# Side-chain replacements in a minibinder for Cse2/CasB

The target was the bacterial type I-E CRISPR-associated protein Cse2/CasB.

Target sequence: MNLQTFAPHVSAGQSLRDWWLGLAQDRGARAELRRAKSAGDAVLFPVSIDLITRLKATPVRDHGGWIERIPLIAGLAAHLDPHAEQAVLHDTTTLPERMARSKGDRPVVSQLRFRRLLRTPRAELYRPMIRILALLDHQANLYELAESMFWWGPNIQKQWAFAYFPKLPKTA

Starting binder sequence: MIKLIRVKWRLTDIPNAPIKTITVEAKELNKYGAYEFEYEGKKFRVYRYLGKLYLSMQDKDGNWLEVPAEVYSVEVLN

Folding the sequences together gives this model.
Amino acid sequence: MNLQTFAPHVSAGQSLRDWWLGLAQDRGARAELRRAKSAGDAVLFPVSIDLITRLKATPVRDHGGWIERIPLIAGLAAHLDPHAEQAVLHDTTTLPERMARSKGDRPVVSQLRFRRLLRTPRAELYRPMIRILALLDHQANLYELAESMFWWGPNIQKQWAFAYFPKLPKTA
Amino acid sequence: MIKLIRVKWRLTDIPNAPIKTITVEAKELNKYGAYEFEYEGKKFRVYRYLGKLYLSMQDKDGNWLEVPAEVYSVEVLN
């Protein structure tokens, strides 16, 4: 079943959006969360607990082990550009498509880095994904980021591959 | 703001579901093509997200859940 968990048309996505907008307006809270060195470290910050509390009121709570997946989402969301609301909340380009976009004659995220990312288990995604977000100028769709990190596994990895590889710059 | 919209979709969790086309008054939720409307006594939302259209319905607890559907179009008529 391919139903969206964090998209803007469902309650959890709306809670995530509202949480992020609050974070974007709170430079101090955002700066604190950006200091987290891992997803496990991110759970120690009040703003991460706030996101968990908001999501507990939504059907996301019915997914086993959901709480452990939220700190990764919160920590990565703090690395989205707080002034880029259009890109963060309304972008029509998917994450893997953004990664494949041209920078000169090469993709923004190299094939080697992309393949390595796809083989990375969720527990190890925090630092690689922060580097990816930096390569994307901290502009990525918040809802898609949350969905991908929450469900990270073979299905998401396959979806990312099918979006990334066809969009690569062609060689002359 | 209230808009008159035409929405076309097909349920994907029912084999051979017919394509449904409705014209309804809708509340505009944002300037990016998101609308909330009532149809057959239930509240729905249609959103444009990552280049595709999606449909959700409000459940009895007030939660918005995705409707398993292929949404073909949302057209503003006014």
């Amino acid at each position: 079943m391919n139903l969206q968990t964090f998209a803007p048309h469902v309650s959890a996505g709306q809670s995530l959006r509202d949480w992020w907008l609050g974070l974007a307006q709170d430079r101090g809270a955002r700066a604190e969360l950006r200091r987290a060195k891992s997803a496990g470290d991110a759970v120690l910050f009040p703003v991460s607990i706030d996101l968990i509390t908001r999501l507990k009121a939504t059907p996301v709570r019915d997914h086993g082990g959901w709480i452990e997946r939220i700190p990764l989402i919160a920590g990565l969301a703090a690395h989205l550009d707080p002034h880029a609301e259009q890109a963060v909340l309304h972008d029509t380009t998917t994450l893997p498509e953004r990664m494949a976009r041209s920078k000169g004659d090469r993709p923004v995220v190299s094939q080697l880095r992309f393949r390595r990312l796809l083989r990375t288990p969720r527990a190890e995604l925090y630092r690689p994904m922060i580097r990816i977000l930096a390569l994307l100028d901290h502009q990525a769709n918040l809802y898609e980021l949350a969905e991908s990190m929450f469900w990270w596994g073979p299905n998401i990895q396959k979806q990312w591959a099918f979006a990334y590889f066809p969009k690569l710059p062609k060689t002359a | 703001m209230i808009k008159l919209i035409r929405v076309k979709w097909r349920l994907t969790d029912i084999p051979n579901a017919p394509i449904k086309t409705i014209t309804v008054e809708a509340k505009e939720l944002n300037k990016y093509g998101a609308y909330e409307f009532e149809y057959e006594g239930k509240k729905f939302r249609v959103y444009r997200y990552l280049g595709k259209l999606y449909l959700s319905m409000q459940d009895k607890d007030g939660n918005w859940l995705e409707v398993p559907a292929e949404v073909y179009s949302v057209e503003v008529l006014n």

All structures and binding outcomes here were computed, not measured.

## Tyr49Arg and Leu55Glu

With Tyr49Arg and Leu55Glu, the binder ended up binding far worse in the prediction. Tyr49, on strand 4, had rested against the target's Ala7, Pro8 and Tyr143 and hydrogen-bonded to the Glu144 backbone, while Leu55, on strand 5, only grazed the target's His9. Charged side chains may have suited neither site, but the variant could not be placed reliably. Like any variant ranked below its parent, the best design so far, it was dropped.

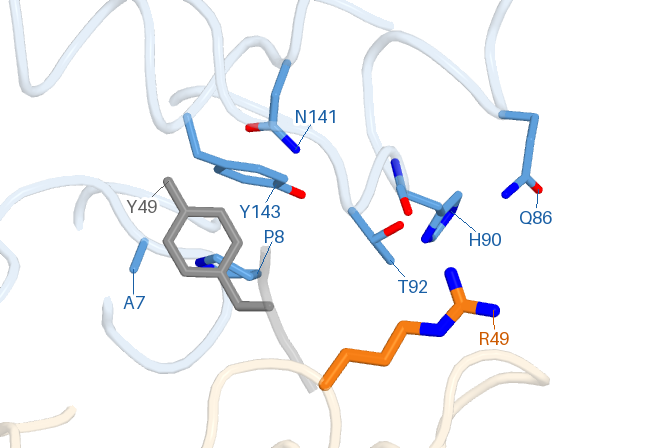
Tyr49Arg on the parent's pose, with the old side chain gray, the new one orange and target residues, including Ala7, Pro8 and Tyr143, blue. These views use one predicted model apiece and draw its polar contacts as dashes; the text goes by what most predictions agree on, which may be fewer bonds.

## Tyr54Arg and Leu55Asn

Per the model, Tyr54Arg with Leu55Asn probably lowered affinity sharply. Tyr54, on strand 5, had lain against the target's His9. No dependable complex emerged, perhaps because arginine lacked the ring's flat surface or asparagine was less suited than leucine to a strand.

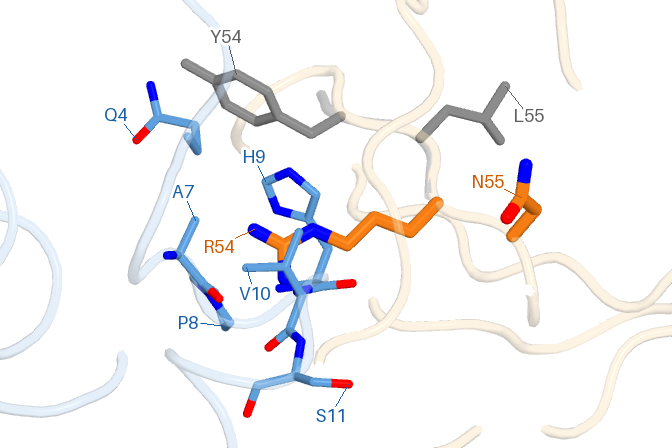
Tyr54Arg and Leu55Asn on the parent's pose, near target Gln4, Pro8 and His9.

## Asn30Leu and Ser56His

For the binder carrying Asn30Leu and Ser56His, predicted association was strongly disfavored relative to the parent. Loop residue Asn30 had only brushed the target's His90, but Ser56, on strand 5, touched the target's His9 and hydrogen-bonded to its backbone. A bulky ring may not have fitted there, though the new arrangement was uncertain.

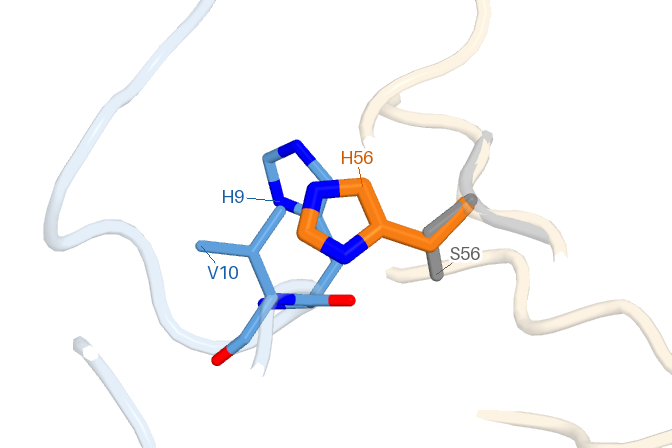
Ser56His on the parent's pose, beside target His9 and Val10.

## Tyr47Leu and Glu66Gly

Once Tyr47Leu and Glu66Gly were made, the binder was expected to grip far more loosely, in no well-defined position. Tyr47, on strand 4, had covered the target's Pro8 and His9. Glu66, on strand 6, had touched the target's Leu3, Gln4 and His9 and hydrogen-bonded to the Gln4 backbone. Losing either the ring or the glutamate side chain could have been responsible.

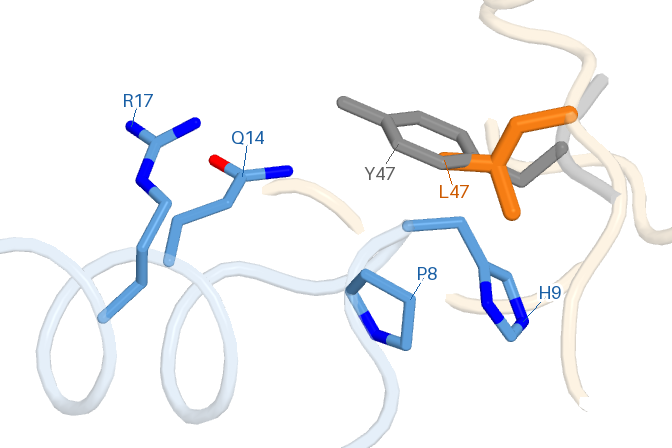
Tyr47Leu near target Pro8 and His9.

## Tyr32Asn and Asn63Ser

When introduced together, Tyr32Asn and Asn63Ser severely impaired predicted binding. Loop residue Tyr32 had leaned on the target's Gln86 and His90, hydrogen-bonding to Gln86, and Asn63, on strand 6, had met the target's Pro59. The shorter side chains may have fallen short of these partners, but no trustworthy geometry was available.

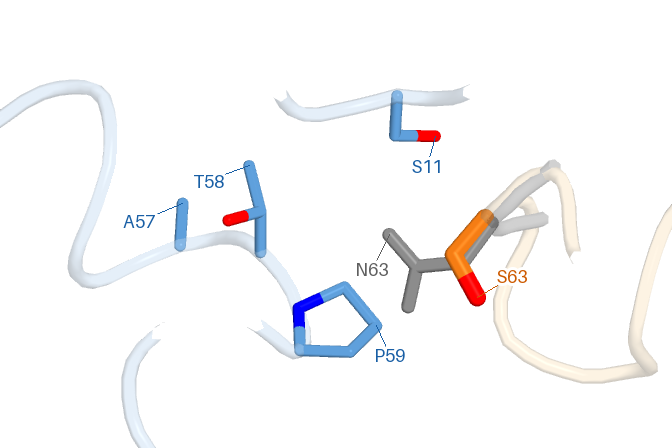
Asn63Ser on the parent's pose, near target Ser11 and Pro59.

## Leu50Lys and Glu66Gln

As for Leu50Lys with Glu66Gln, the modelled binder ended up binding much worse, without a settled position. Loop residue Leu50 had nestled against the target's Thr92, Asn141 and Glu144. Lysine offered a possible salt bridge to Glu144, yet the pair showed no benefit. Glutamine kept Glu66's size but lost the charge that may have helped it accept a backbone hydrogen bond.

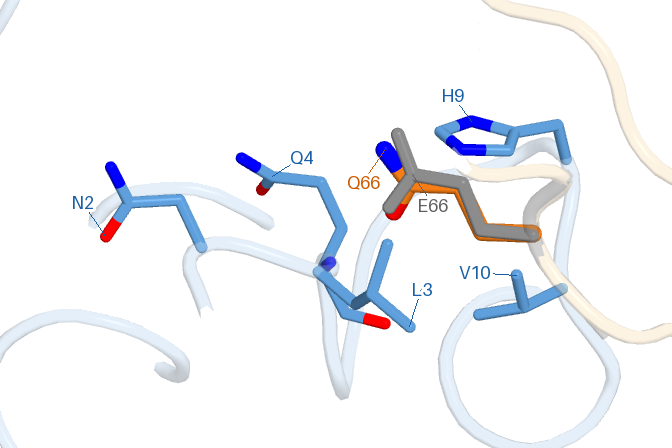
Glu66Gln on the parent's pose, near target Leu3, Gln4 and His9.

## Leu50Asn and Asn63Leu

The model suggested that Leu50Asn and Asn63Leu greatly lowered affinity, and it left the binding mode unresolved. A polar amide replaced the leucine beside the target's Thr92, and the reverse happened beside its Pro59. Any nonpolar gain at Pro59 was apparently outweighed.

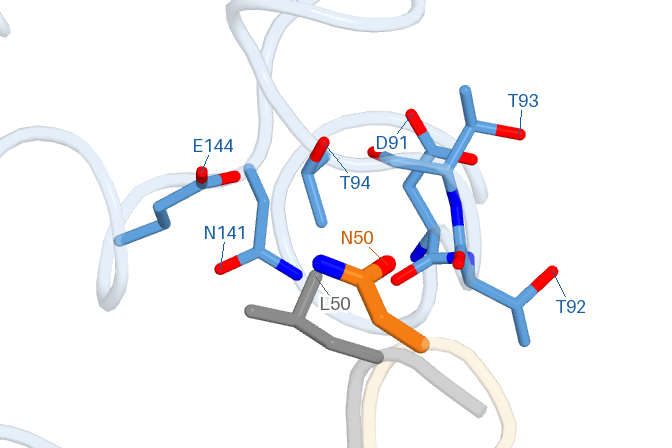
Leu50Asn on the parent's pose, near target Thr92, Asn141 and Glu144.

## Tyr32Thr and Glu66His

With Tyr32Thr and Glu66His, computed association was heavily disfavored, and the placement was doubtful. Threonine kept a hydroxyl but probably lacked tyrosine's reach to the target's Gln86. Histidine may also have been a poor substitute for the flexible glutamate at the target's Gln4 backbone.

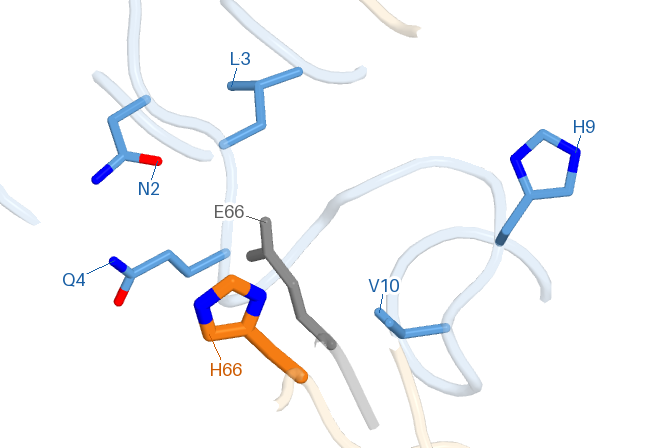
Glu66His near target Leu3, Gln4 and His9.

## Arg45Ser and Tyr49Leu

After Arg45Ser and Tyr49Leu, the predicted grip was far looser, with no convincing complex. Arg45, on strand 4, had hydrogen-bonded to the target's Gln14, a span probably too long for serine. Leucine kept binder position 49 hydrophobic but had no hydroxyl to offer the target's Glu144 backbone.

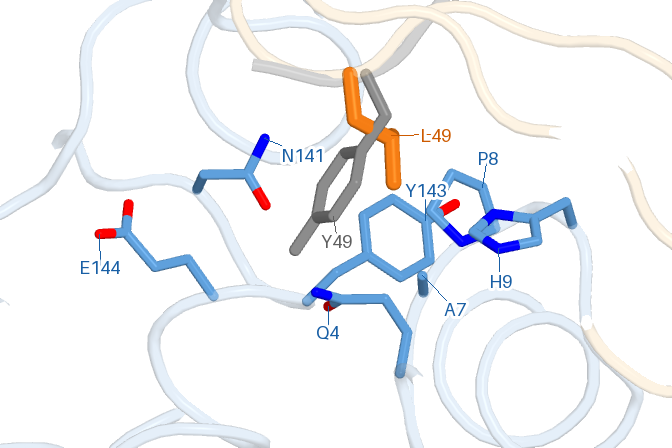
Tyr49Leu on the parent's pose, near target Pro8, Tyr143 and Glu144.

## Tyr49Ser and Leu50Arg

Introducing Tyr49Ser and Leu50Arg badly impaired modelled binding and left the orientation unclear. These neighbors had both engaged the target's Glu144, along with the surface around it. A short hydroxyl-bearing side chain and a long positive one presumably could not replace their close fit.

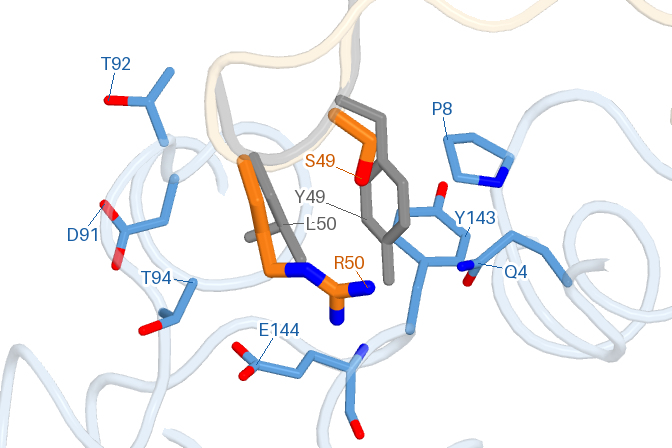
Tyr49Ser and Leu50Arg on the parent's pose, near target Pro8, Thr92 and Glu144.

## Tyr47Met and Tyr49Thr

With Tyr47Met and Tyr49Thr, the binder ended up far weaker in the calculation and could not be docked with certainty. Both tyrosines had touched the target's Pro8. Aromatic faces often stack well on proline, so removing these rings plausibly cost an anchor.

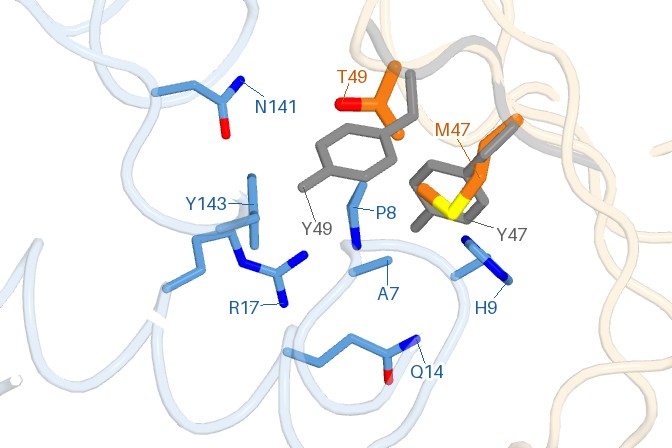
Tyr47Met and Tyr49Thr on the parent's pose, near target Ala7, Pro8 and His9.

## Ser56Asp and Leu65Phe

Per the model, Ser56Asp with Leu65Phe probably cut affinity steeply, leaving no credible arrangement. Aspartate was larger than the serine at the target's His9 backbone and normally cannot donate a hydrogen bond. Leu65, on strand 6, had met the target's Pro59, where phenylalanine may have been too bulky.

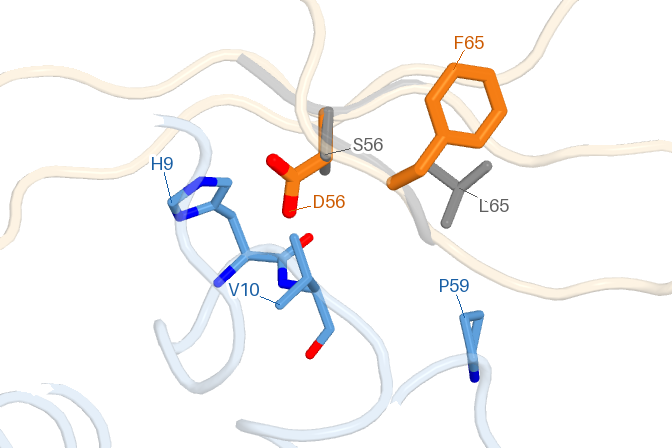
Ser56Asp and Leu65Phe on the parent's pose, near target His9, Val10 and Pro59.

## Leu50Gly and Glu66Asn

For the variant carrying Leu50Gly and Glu66Asn, predicted association fell far below the parent's, and its position was indeterminate. Glycine left no side chain to meet the target's Thr92 and Asn141, while asparagine may have been too short to reach the target's Gln4 backbone.

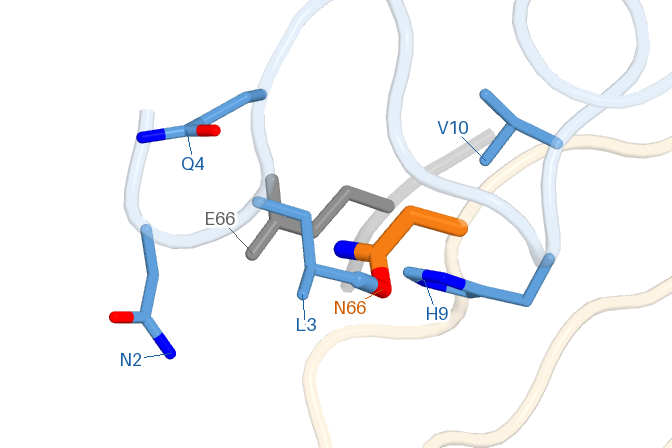
Glu66Asn near target Leu3, Gln4 and His9.

## Tyr47Phe and Asp59Asn

Once Tyr47Phe and Asp59Asn were made, the binder was predicted to grip more tightly, and this variant became the parent. Phe47 kept tyrosine's contacts with the target's Pro8 and His9, suggesting that the ring mattered more than the hydroxyl. Binder position 59, on strand 5, had no lasting target contact before or after.

Elsewhere, the binder's Asn63 began to touch and hydrogen-bond to the target's Ser11. That may have helped, but neither replacement's own contacts explained the gain.

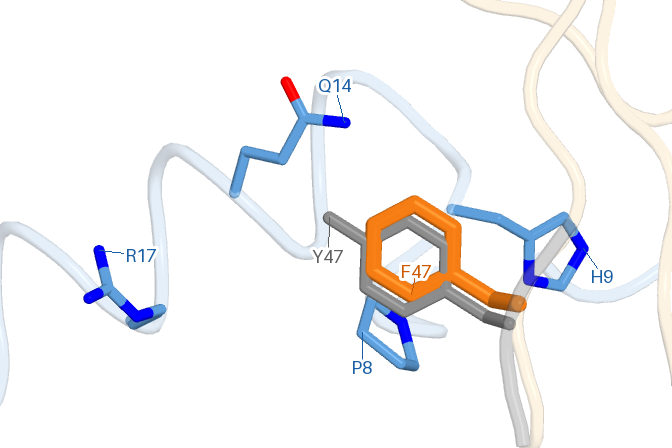
Tyr47Phe near target Pro8 and His9.

## Leu50Ser and Tyr54His

When introduced into the new parent, Leu50Ser and Tyr54His greatly impaired predicted binding, yielding no reliable structure. In that parent, Tyr54 touched the target's Gln4 as well as His9, and Leu50 still met its Thr92, Asn141 and Glu144. The smaller, more polar replacements probably covered less of these surfaces.

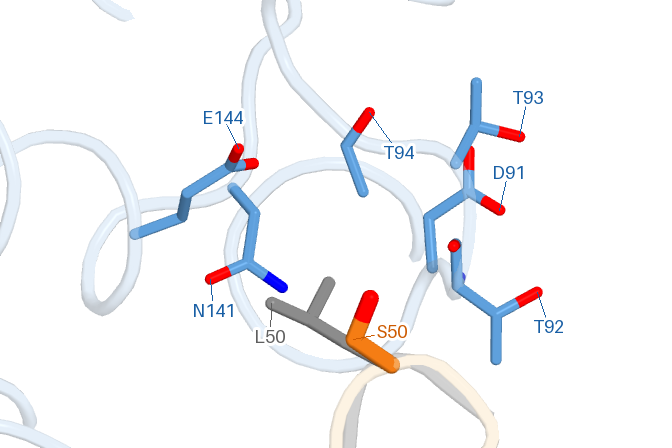
Leu50Ser on the parent's pose, near target Thr92, Asn141 and Glu144.

## Arg45Tyr and Leu50Ile

As for Arg45Tyr with Leu50Ile, the binder ended up with much poorer computed binding and an ambiguous placement. Tyrosine may not have reproduced arginine's hydrogen bond to the target's Gln14. Isoleucine kept leucine's size and hydrophobicity, but its branch near the backbone could have altered the fit beside the target's Thr92.

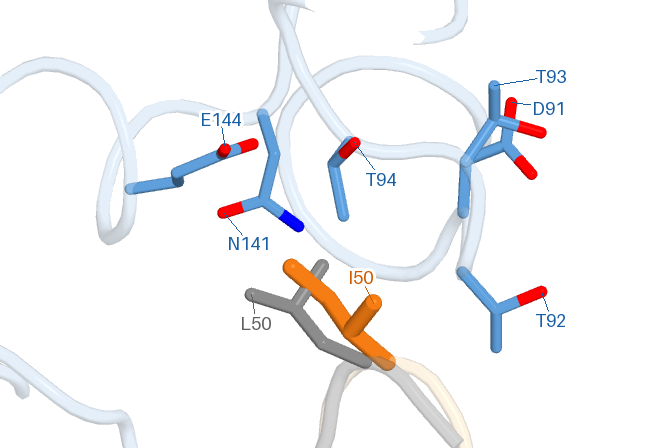
Leu50Ile on the parent's pose, near target Thr92, Asn141 and Glu144.

## Leu50Tyr and Leu55Phe

The model indicated that Leu50Tyr and Leu55Phe markedly lowered affinity, without settling on a complex. Tyrosine may have crowded the target's Thr92 and Asn141. Because Leu55 had scarcely reached the target's His9, any harm from phenylalanine might have come through the binder's own fold.

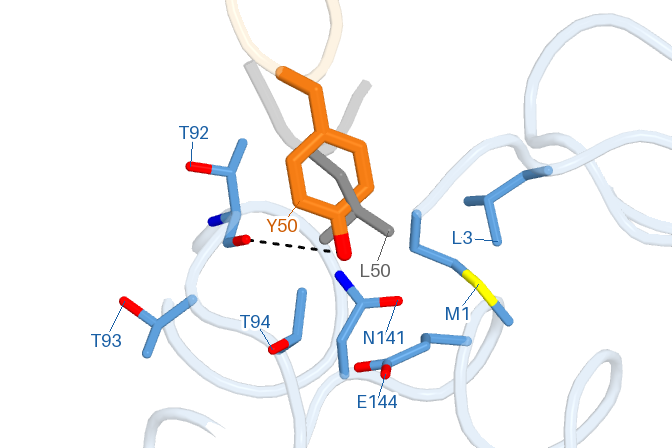
Leu50Tyr near target Thr92, Asn141 and Glu144.

## Asn30Asp and Phe47Tyr

For the binder carrying Asn30Asp and Phe47Tyr, predicted association was strongly favored over the parent, and both replacements were kept. Asn30 had made no persistent target contact in the parent, whereas Asp30 hydrogen-bonded to the target's His9, a natural partner for a carboxylate. The restored Tyr47 touched the target's Ala7 as well as Pro8 and His9.

The surroundings shifted too. The binder's Leu29 and Ala34 now met the target's His9, and its Pro68 reached the target's Leu3. The binder's Tyr54 and Ser56 no longer pressed against His9, nor Tyr32 against the target's Gln86, although the Ser56 and Tyr32 hydrogen bonds remained. The Asp30 bond was a plausible contributor, but neither replacement was tested alone on this parent.

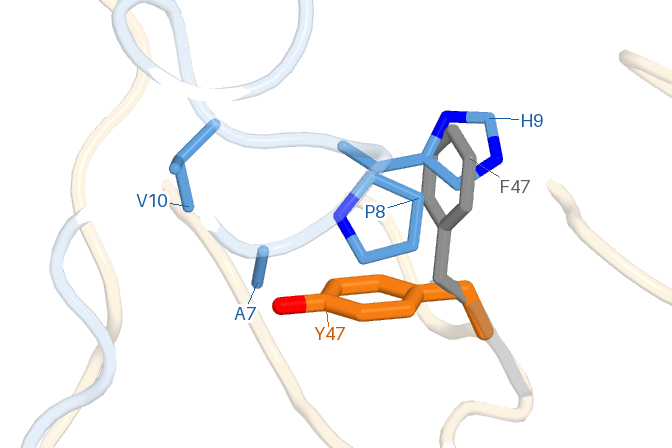
Phe47Tyr near target Ala7, Pro8 and His9.

## The resulting binder

The best design overall had this sequence: MIKLIRVKWRLTDIPNAPIKTITVEAKELDKYGAYEFEYEGKKFRVYRYLGKLYLSMQNKDGNWLEVPAEVYSVEVLN

It differed from the start only by Asn30Asp and Asp59Asn, was predicted to bind far better, and had a confidently modelled interface.

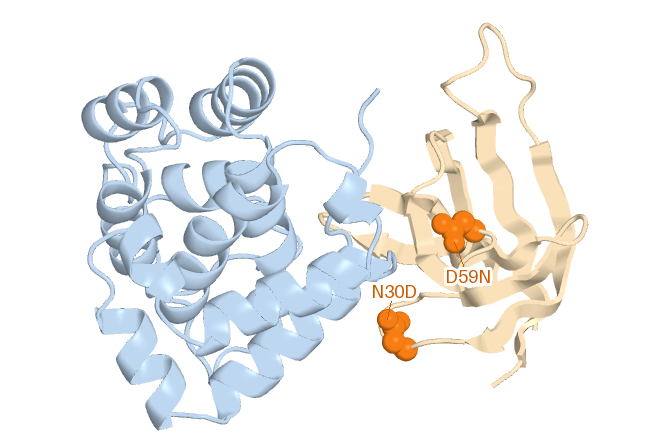
The whole final complex, with the target pale blue, the binder pale orange and side chains that differ from the start as orange spheres.

## What this target wanted from a binder

The predictions favored a binder built around the target's Ala7 to Ser11. Aromatic rings at binder positions 47 and 49 covered the target's Pro8, with Tyr49 also bonding to the Glu144 backbone. The binder's Asp30, Leu29 and Ala34 surrounded the target's His9, and its small Ser56 bonded to the His9 backbone.

Further binder hydrogen bonds ran from Tyr32, Arg45 and Glu66 in the starting design to the target's Gln86, Gln14 and Gln4, respectively. The first two persisted, alongside bonds to the target's Ser11 from the binder's Asn63 and Trp64 backbone. The binder's Leu50 fitted beside the target's Thr92 and Asn141, Leu65 against Pro59, and Tyr54 and Glu66 against Gln4.

The predictions disfavored variants that removed the aromatic rings, enlarged Ser56, or replaced Arg45, Leu50, Leu55 or Glu66. Since replacements always came in pairs, these were cautions rather than proof about any single position.